Reading the interface of a minibinder for an organic hydroperoxide resistance protein

The surface this binder covers on its target, the organic hydroperoxide resistance protein from Opitutae, spans the exposed edge of a beta sheet, the helix beside it and a loop leading into the edge strand. The binder has 69 residues. All structures here are computed, and every change in binding is a model's prediction, with nothing measured.

Target sequence: MKTIHVAEMMAQGGRDGTVEAPDGDFRVQLATDGQPGSVTPEHLFAGAYGACYLGALENAARKAHVELKGVTLVARAHLEEDDRGGYSLSVELRAAMPGVKEAEAQHIMNLAHQTCPYSKAVRGNINVTLSFD

Starting binder sequence: RKVKVLVEFGDGYPAWLSAENAEEFEEKLEEKYEELLEEYGDDEIEEYFEKNKDSMIAQFEDILKEAQQ

This is the structural model for those sequences.
Amino acid sequence: MKTIHVAEMMAQGGRDGTVEAPDGDFRVQLATDGQPGSVTPEHLFAGAYGACYLGALENAARKAHVELKGVTLVARAHLEEDDRGGYSLSVELRAAMPGVKEAEAQHIMNLAHQTCPYSKAVRGNINVTLSFD
Amino acid sequence: RKVKVLVEFGDGYPAWLSAENAEEFEEKLEEKYEELLEEYGDDEIEEYFEKNKDSMIAQFEDILKEAQQ
């Protein structure tokens, strides 16, 4: 295993704080109530996973010779509470792939889910439900 | 009408399931779970399903609701 990229972010102030890049070029305000101009940690996770999965999906489509035009991906991270007051996540990944046949869509979504680093990171732990339009 | 989703029953146990409603989906989930337990007998499948079954059903319902709009 070889490191090819390292991303560093600094979090301060918890769920009502900030997440910042070390050089200050990128800063996100966090808020538990989701006020305008702020997000939750779940938004950041959903965005990261969704973007990564979309990249894997485009790569899978290329390998399968499936053309993706107007593809979009919606990722939803669910913050869940168990019977003991513990918290966990689950994820929905929804692709819109206009003009792609069902068998092709299933195939490339399977391959993307096997190759996406985020899918690998959470596999066997939390639920990830995938679908397409 | 029919919604098709991919879920996993632990590491290495993916399944595409389709259903028209949450009750049918839950039945298909249980059938697949029992099939995998019988075939592989892996304690991880049982622990994973107990942990994640409710979220699988909730996410299917969420997807179904969006598909009807």
């Amino acid at each position: 295993m070889k490191t090819i990229h390292v991303a560093e972010m600094m979090a301060q102030g918890g769920r009502d704080g900030t997440v910042e890049a070390p050089d200050g070029d990128f800063r996100v305000q966090l808020a538990t109530d989701g006020q305008p101009g702020s997000v939750t940690p779940e938004h950041l996770f959903a965005g990261a996973y969704g973007a990564c999965y979309l990249g894997a999906l485009e790569n899978a489509a290329r390998k399968a010779h499936v053309e993706l035009k107007g593809v979009t991906l919606v990722a939803r991270a669910h913050l869940e509470e168990d019977d003991r007051g513990g918290y966990s996540l689950s994820v929905e990944l929804r692709a819109a792939m206009p003009g792609v046949k069902e068998a092709e869509a299933q195939h490339i979504m399977n391959l993307a889910h096997q190759t996406c680093p985020y899918s690998k990171a959470v596999r066997g732990n939390i639920n990830v439900t995938l679908s397409f339009d | 009408r029919k919604v098709k989703v991919l879920v996993e029953f632990g590491d290495g146990y993916p399944a595409w399931l389709s259903a028209e409603n949450a009750e049918e989906f839950e039945e298909k989930l249980e059938e697949k779970y029992e099939e995998l337990l019988e075939e592989y007998g892996d304690d991880e499948i049982e622990e994973y399903f107990e942990k994640n079954k409710d979220s699988m059903i909730a996410q299917f319902e969420d997807i179904l609701k969006e598909a009807q709009q």

The binder's first strand pairs with the target's edge strand at Leu130, while Trp16, on its second strand, rests against the target helix. Its second helix runs from the target loop around Asn125 across the sheet to the target's Arg76, Glu92 and Arg94. Each design is compared with the parent sequence, meaning the best one so far.

The Leu6Gln and Asp62Ser variant's predicted affinity for the target decreases. On the binder's first strand, Gln6 keeps the backbone pairing with Leu130 and adds a hydrogen bond to the target's Asn110. On its second helix, Ser62 replaces salt bridges to Arg76 and Arg94 with neutral hydrogen bonds. These new bonds may not repay the loss of a charge and a nonpolar side chain.

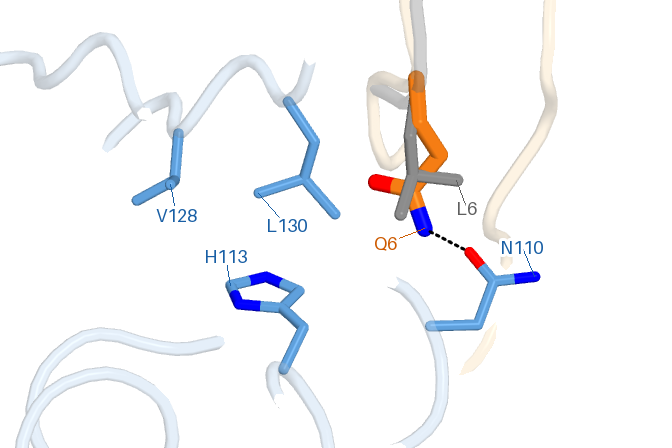
Leu6Gln is shown with the old side chain in gray, the new one in orange, and the target's Asn110, His113, Val128 and Leu130 in blue. In every panel, a dashed line is a polar contact in that particular model; some don't hold up in repeat predictions, and the text doesn't count them.

After Asp62Tyr and Ile63Thr, the binder is expected to show a large loss in affinity. In the parent sequence, these helix neighbors reach the target's arginine pair and Ser131, respectively. The variant has no reliably modelled binding position, so its contacts cannot explain the result.

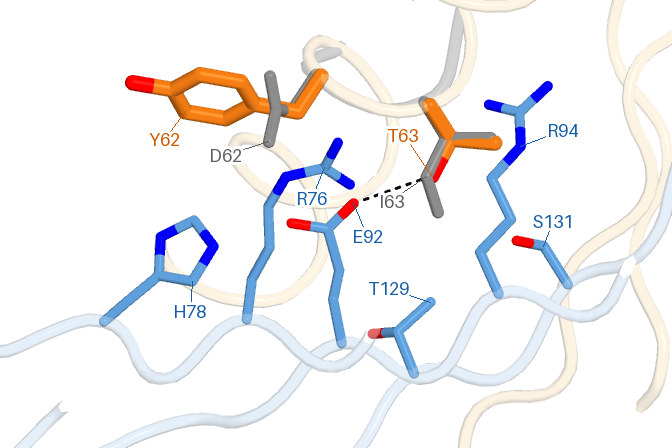
Asp62Tyr and Ile63Thr are shown with the target's Arg76, His78, Glu92, Arg94, Thr129 and Ser131.

With Lys4Leu and Tyr48Phe, the modelled association with the target seems to improve. On the first strand, Leu4 gives up lysine's salt bridge to the target's Glu102 but lies against Glu102, Gln106 and Phe132. On the second helix, Phe48 trades a hydrogen bond to the backbone of the target's Ile126 for packing against that residue, while still covering Gly124 and Asn125. Both exchange a polar interaction for nonpolar contact, and either could account for the gain. Both enter the parent sequence.

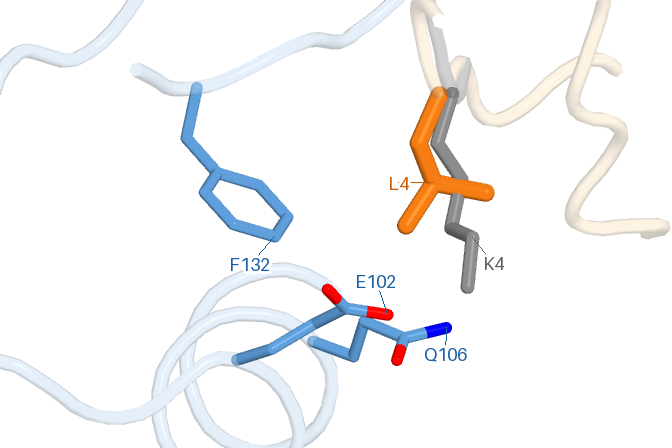
Lys4Leu is shown with the target's Glu102, Gln106 and Phe132.

The Leu6Met and Glu66Asp variant's computed affinity increases. Met6 keeps the pairing with Leu130, and its longer, flexible side chain also reaches His113 on the target helix. Near the end of the binder's second helix, Glu66 formed a salt bridge only with Arg94, whereas Asp66 engages Arg76 too, although it sits near the like-charged Glu92 and the binder's Asp62 loses its own bridge to Arg76. Both substitutions are carried forward.

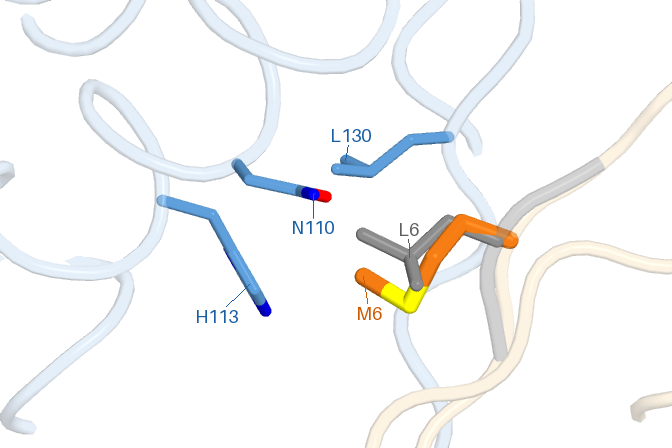
Leu6Met is shown with the target's Asn110, His113 and Leu130.

After Leu4Asn, the binder is predicted to lose affinity. Asn4 hydrogen bonds to the target's Glu102 and still touches Phe132, but no longer packs against Glu102 or Gln106. Since this substitution is made alone, it suggests that leucine's nonpolar surface is worth more here than a hydrogen bond.

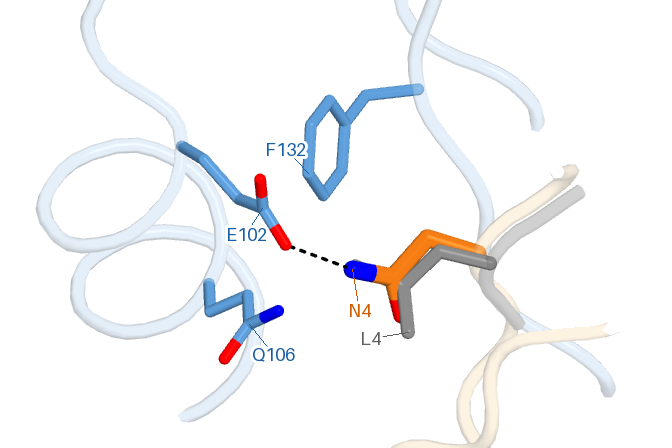
Leu4Asn is shown with the target's Glu102, Gln106 and Phe132.

With Gln59Asn, the predicted association strengthens. This position on the second helix faces the target sheet, where glutamine hydrogen bonded to Ser90, Asn127, Thr129 and the backbone of Val91. Asparagine, one carbon shorter, keeps Ser90 and Thr129 and bonds to His78, while the binder's Asp62 regains its bridge to Arg76. The shorter amide may let the helix sit more comfortably, despite having fewer partners. Asn59 joins the parent sequence.

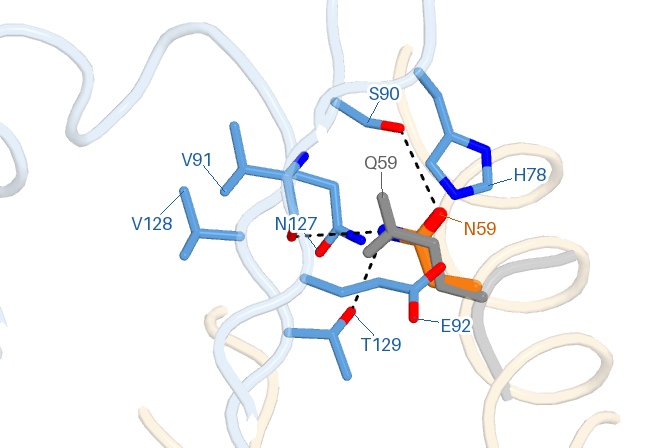
Gln59Asn is shown with the target's His78, Ser90, Val91, Glu92, Asn127 and Thr129.

The Asp11His and Ala58Leu variant's modelled affinity increases. In the loop after the binder's first strand, Asp11 simply lay against the target's Arg123; His11 does so too and adds a hydrogen bond to its backbone. On the second helix, Ala58 had no consistent contact, and Leu58 only grazes the target's Glu80. Asn59 loses its bond to His78. The new loop bond is a plausible source of the gain, though leucine may contribute, and both substitutions are kept.

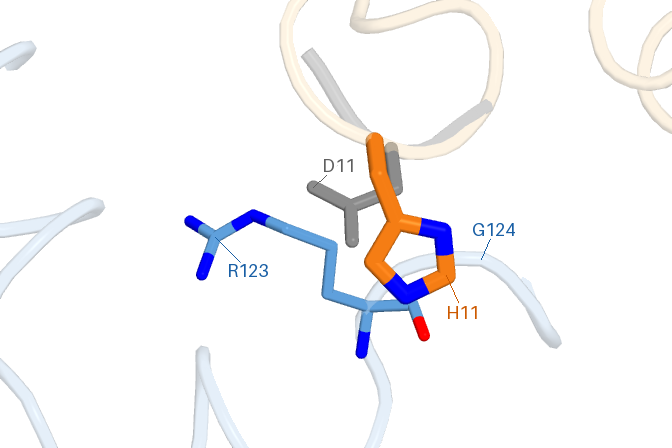
Asp11His is shown with the target's Arg123 and Gly124.

After Met6Leu and Asp62Ser, the binder is expected to show lower affinity than the parent sequence. Leu6 retains Leu130 but falls short of the target's His113. Ser62 hydrogen bonds to Arg76 and Glu92, relieving a repulsion from the glutamate but giving up the salt bridge to the arginine. Either loss could be responsible.

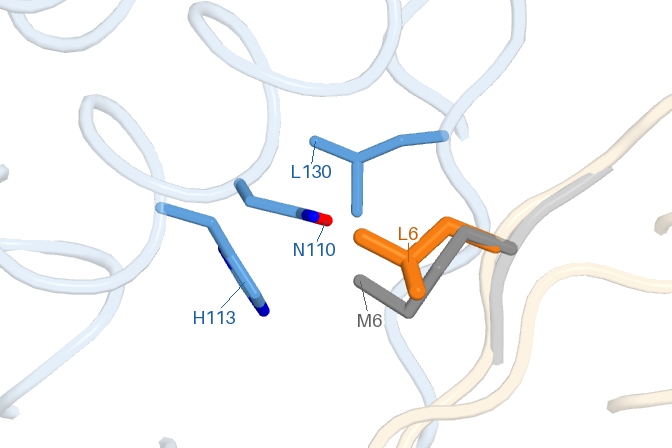
Met6Leu is shown with the target's Asn110, His113 and Leu130.

With Met6Ile and Asp66Ala, the computed association deteriorates sharply. Ile6, branched close to the backbone, contacts the target's Gln106 in place of His113, and the binder's Trp16 loses its packing on Met109 and its hydrogen bond to Asn110. Ala66 cannot form either arginine salt bridge. The design thus appears to loosen on both the target helix and the sheet.

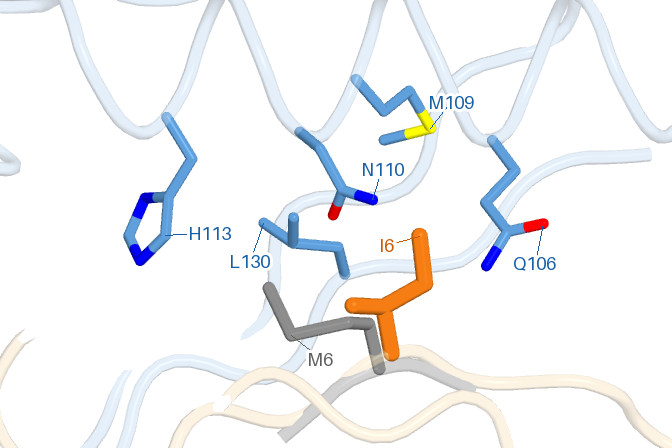
Met6Ile is shown with the target's Gln106, Met109, Asn110, His113 and Leu130.

The Glu44Ser and Asp66Tyr variant's predicted affinity decreases. Glu44, on the second helix, only brushed the target's Gly124, and serine makes no lasting contact. Tyr66 lies against both arginines and hydrogen bonds to Arg76, but a neutral ring probably cannot fully replace their salt bridges. The binder's His11 also loses hold of Arg123.

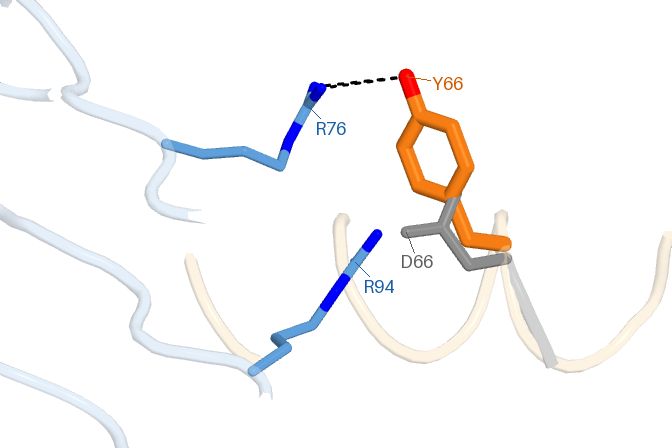
Asp66Tyr is shown with the target's Arg76 and Arg94.

After Ser55Ala and Asn59Gln, the binder is predicted to suffer a large loss in affinity. Ala55, a helical turn before position 59, lacks the hydroxyl that bonded to the target's Glu80. Gln59 recovers its wider network, including Asn127 and the Val91 backbone, while the binder's Asn52, Asp62 and Ile63 each lose a contact. This agrees with the earlier preference for asparagine, though the missing serine may add to the cost.

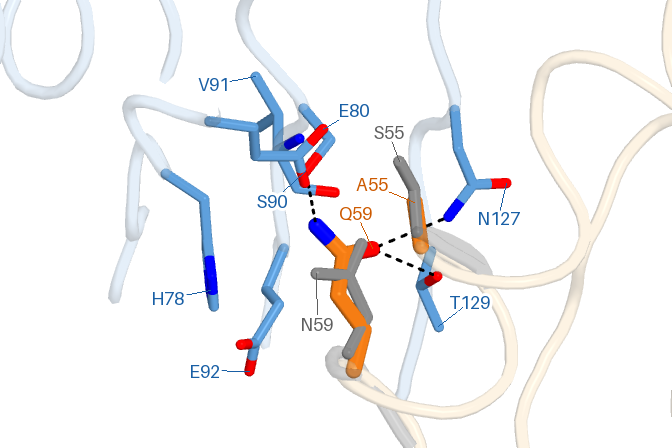
Ser55Ala and Asn59Gln are shown with the target's His78, Glu80, Ser90, Glu92, Asn127 and Thr129.

With Gly10Glu and Asp62Glu, the modelled association becomes much weaker. Both glycine and glutamate at loop position 10 make only glancing contact with the target, but neighboring His11 now loses its bond to the Arg123 backbone. Glu62 keeps the negative charge yet hardly reaches Arg76, His78 or Glu92, all of which aspartate engaged. Side chain length may matter here alongside charge.

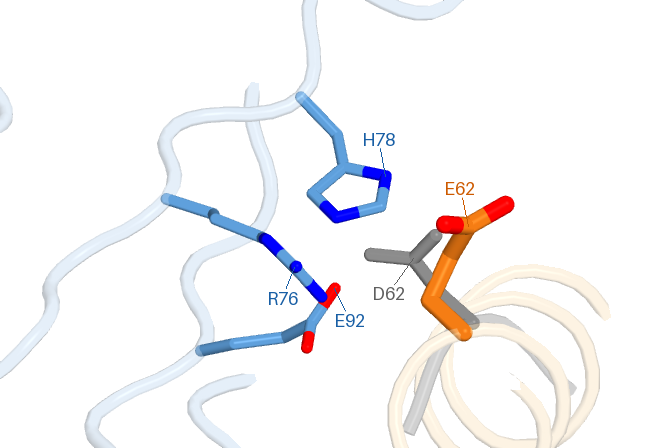
Asp62Glu is shown with the target's Arg76, His78 and Glu92.

The Leu4His and Val7Ser variant's computed affinity falls steeply. His4 keeps the target's Phe132 but loses Glu102, and Ser7 gives up valine's light contact with the target's edge strand. These modest changes do not fully explain so large a fall. Serine also favors a beta strand less than valine does, which might unsettle the pairing.

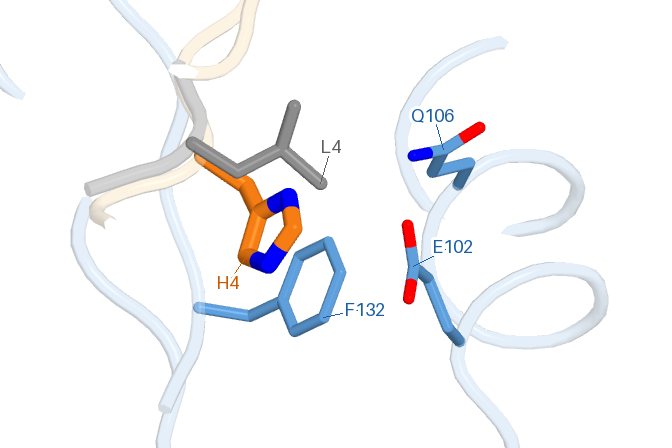
Leu4His is shown with the target's Glu102, Gln106 and Phe132.

After Gly10Ala and Asn59Leu, the binder is expected to show far lower affinity. Ala10 gains a backbone hydrogen bond to the target's Gly124, but His11 comes away from Arg123. Leu59 packs widely across the sheet yet cannot hydrogen bond to Ser90 or Thr129, and Asp66 loses its bridge to Arg76. Covering those hydroxyls without a partner is probably costly, as may be reshaping the loop.

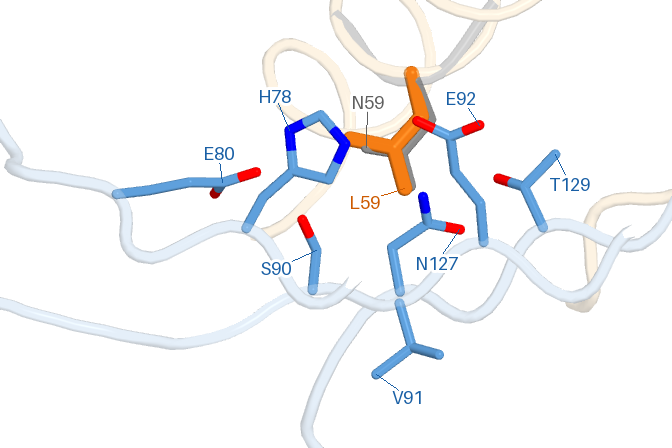
Asn59Leu is shown with the target's His78, Ser90, Val91, Glu92 and Thr129.

With Met56Asp, the predicted association deteriorates severely. Met56, on the second helix, packed against the target's Asn127, whereas aspartate only skims His78 and the whole binder shifts. The first strand gains contacts at Glu102, Ser131 and Phe132, but Met6 leaves His113 and Glu8 loses its salt bridge to Arg123. A short, charged side chain apparently cannot supply the packing that helps seat the binder.

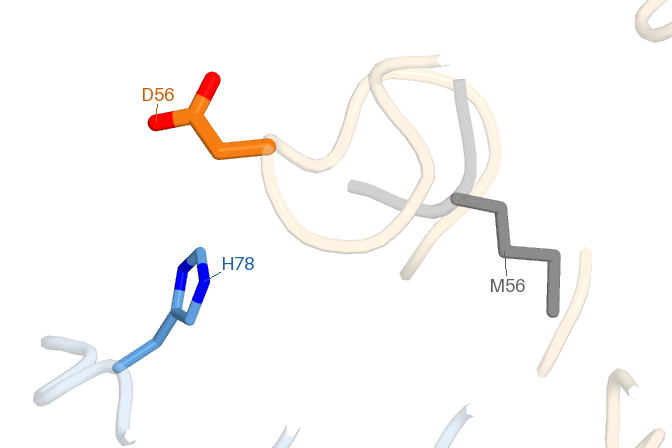
Met56Asp is shown with the target's His78, with the old binder laid onto the new pose.

The Trp16Gln and Phe48Asn variant's modelled affinity decreases. Tryptophan covered the target's Gln106, Met109, Asn110 and Phe132, while glutamine scarcely touches Asn110. Asn48 lets go of the target loop that phenylalanine covered. The binder's Met6 leaves His113 and takes over some of tryptophan's contacts, which may cushion the removal of both aromatic side chains.

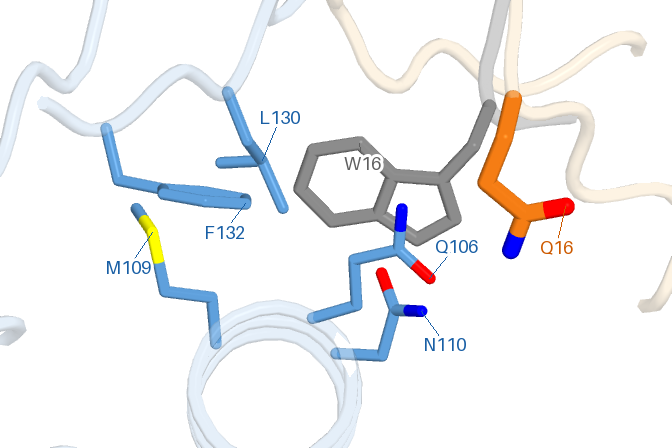
Trp16Gln is shown with the target's Gln106, Met109, Asn110, Leu130 and Phe132.

After Leu4Phe and Glu8Asp, the binder is predicted to lose a great deal of affinity. Phe4 touches the target's Glu102 but misses Phe132, despite its size. Further along the strand, Asp8 preserves the hydrogen bond to His113 and the salt bridge to Arg123, but no longer packs against that arginine, and His11 detaches from it too. A poorer fit at either end of the strand could be the cause.

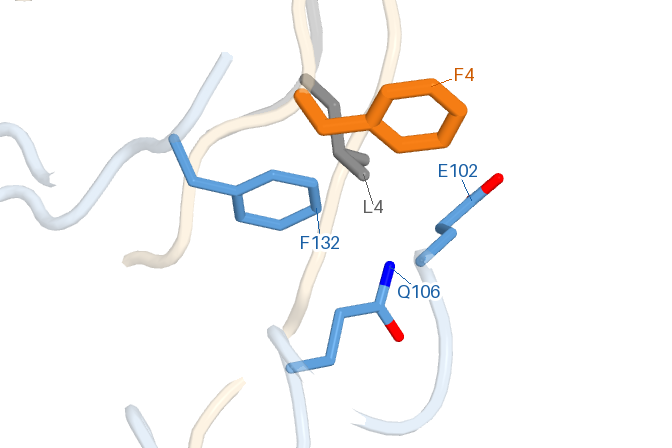
Leu4Phe is shown with the target's Glu102, Gln106 and Phe132.

The best design overall carries Lys4Leu, Leu6Met, Asp11His, Tyr48Phe, Ala58Leu, Gln59Asn and Glu66Asp. Its interface is modelled with confidence, and its predicted binding is far better than that of the starting binder.

Final binder sequence: RKVLVMVEFGHGYPAWLSAENAEEFEEKLEEKYEELLEEYGDDEIEEFFEKNKDSMILNFEDILKDAQQ

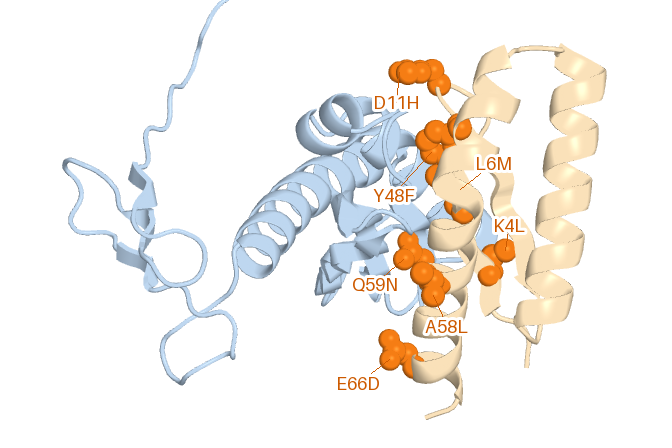
The final complex is shown with the target in pale blue, the binder in pale orange and the side chains that differ from the start as orange spheres.

Along the target's edge strand and helix, the predictions favor backbone pairing with Leu130 supported by well-fitted nonpolar side chains: leucine at binder position 4 beside Phe132, methionine at 6 reaching His113, and tryptophan at 16 over Met109. Around the target's Arg123 and the loop that follows, they favor the binder's Glu8, Gly10 and His11, with Phe48 and Met56 providing packing. Across the sheet, they favor short polar side chains: Ser55 for the target's Glu80, Asn59 for Ser90 and Thr129, and aspartates at 62 and 66 for Arg76 and Arg94.

The clearest things to avoid in these predictions, because each was tested alone, are asparagine at 4, aspartate at 56 and the longer glutamine at 59. Paired substitutions also argue, less directly, against neutralizing 62 or 66, lengthening 62, replacing Gly10, removing the aromatic rings at 16 and 48, or placing a ring at 4.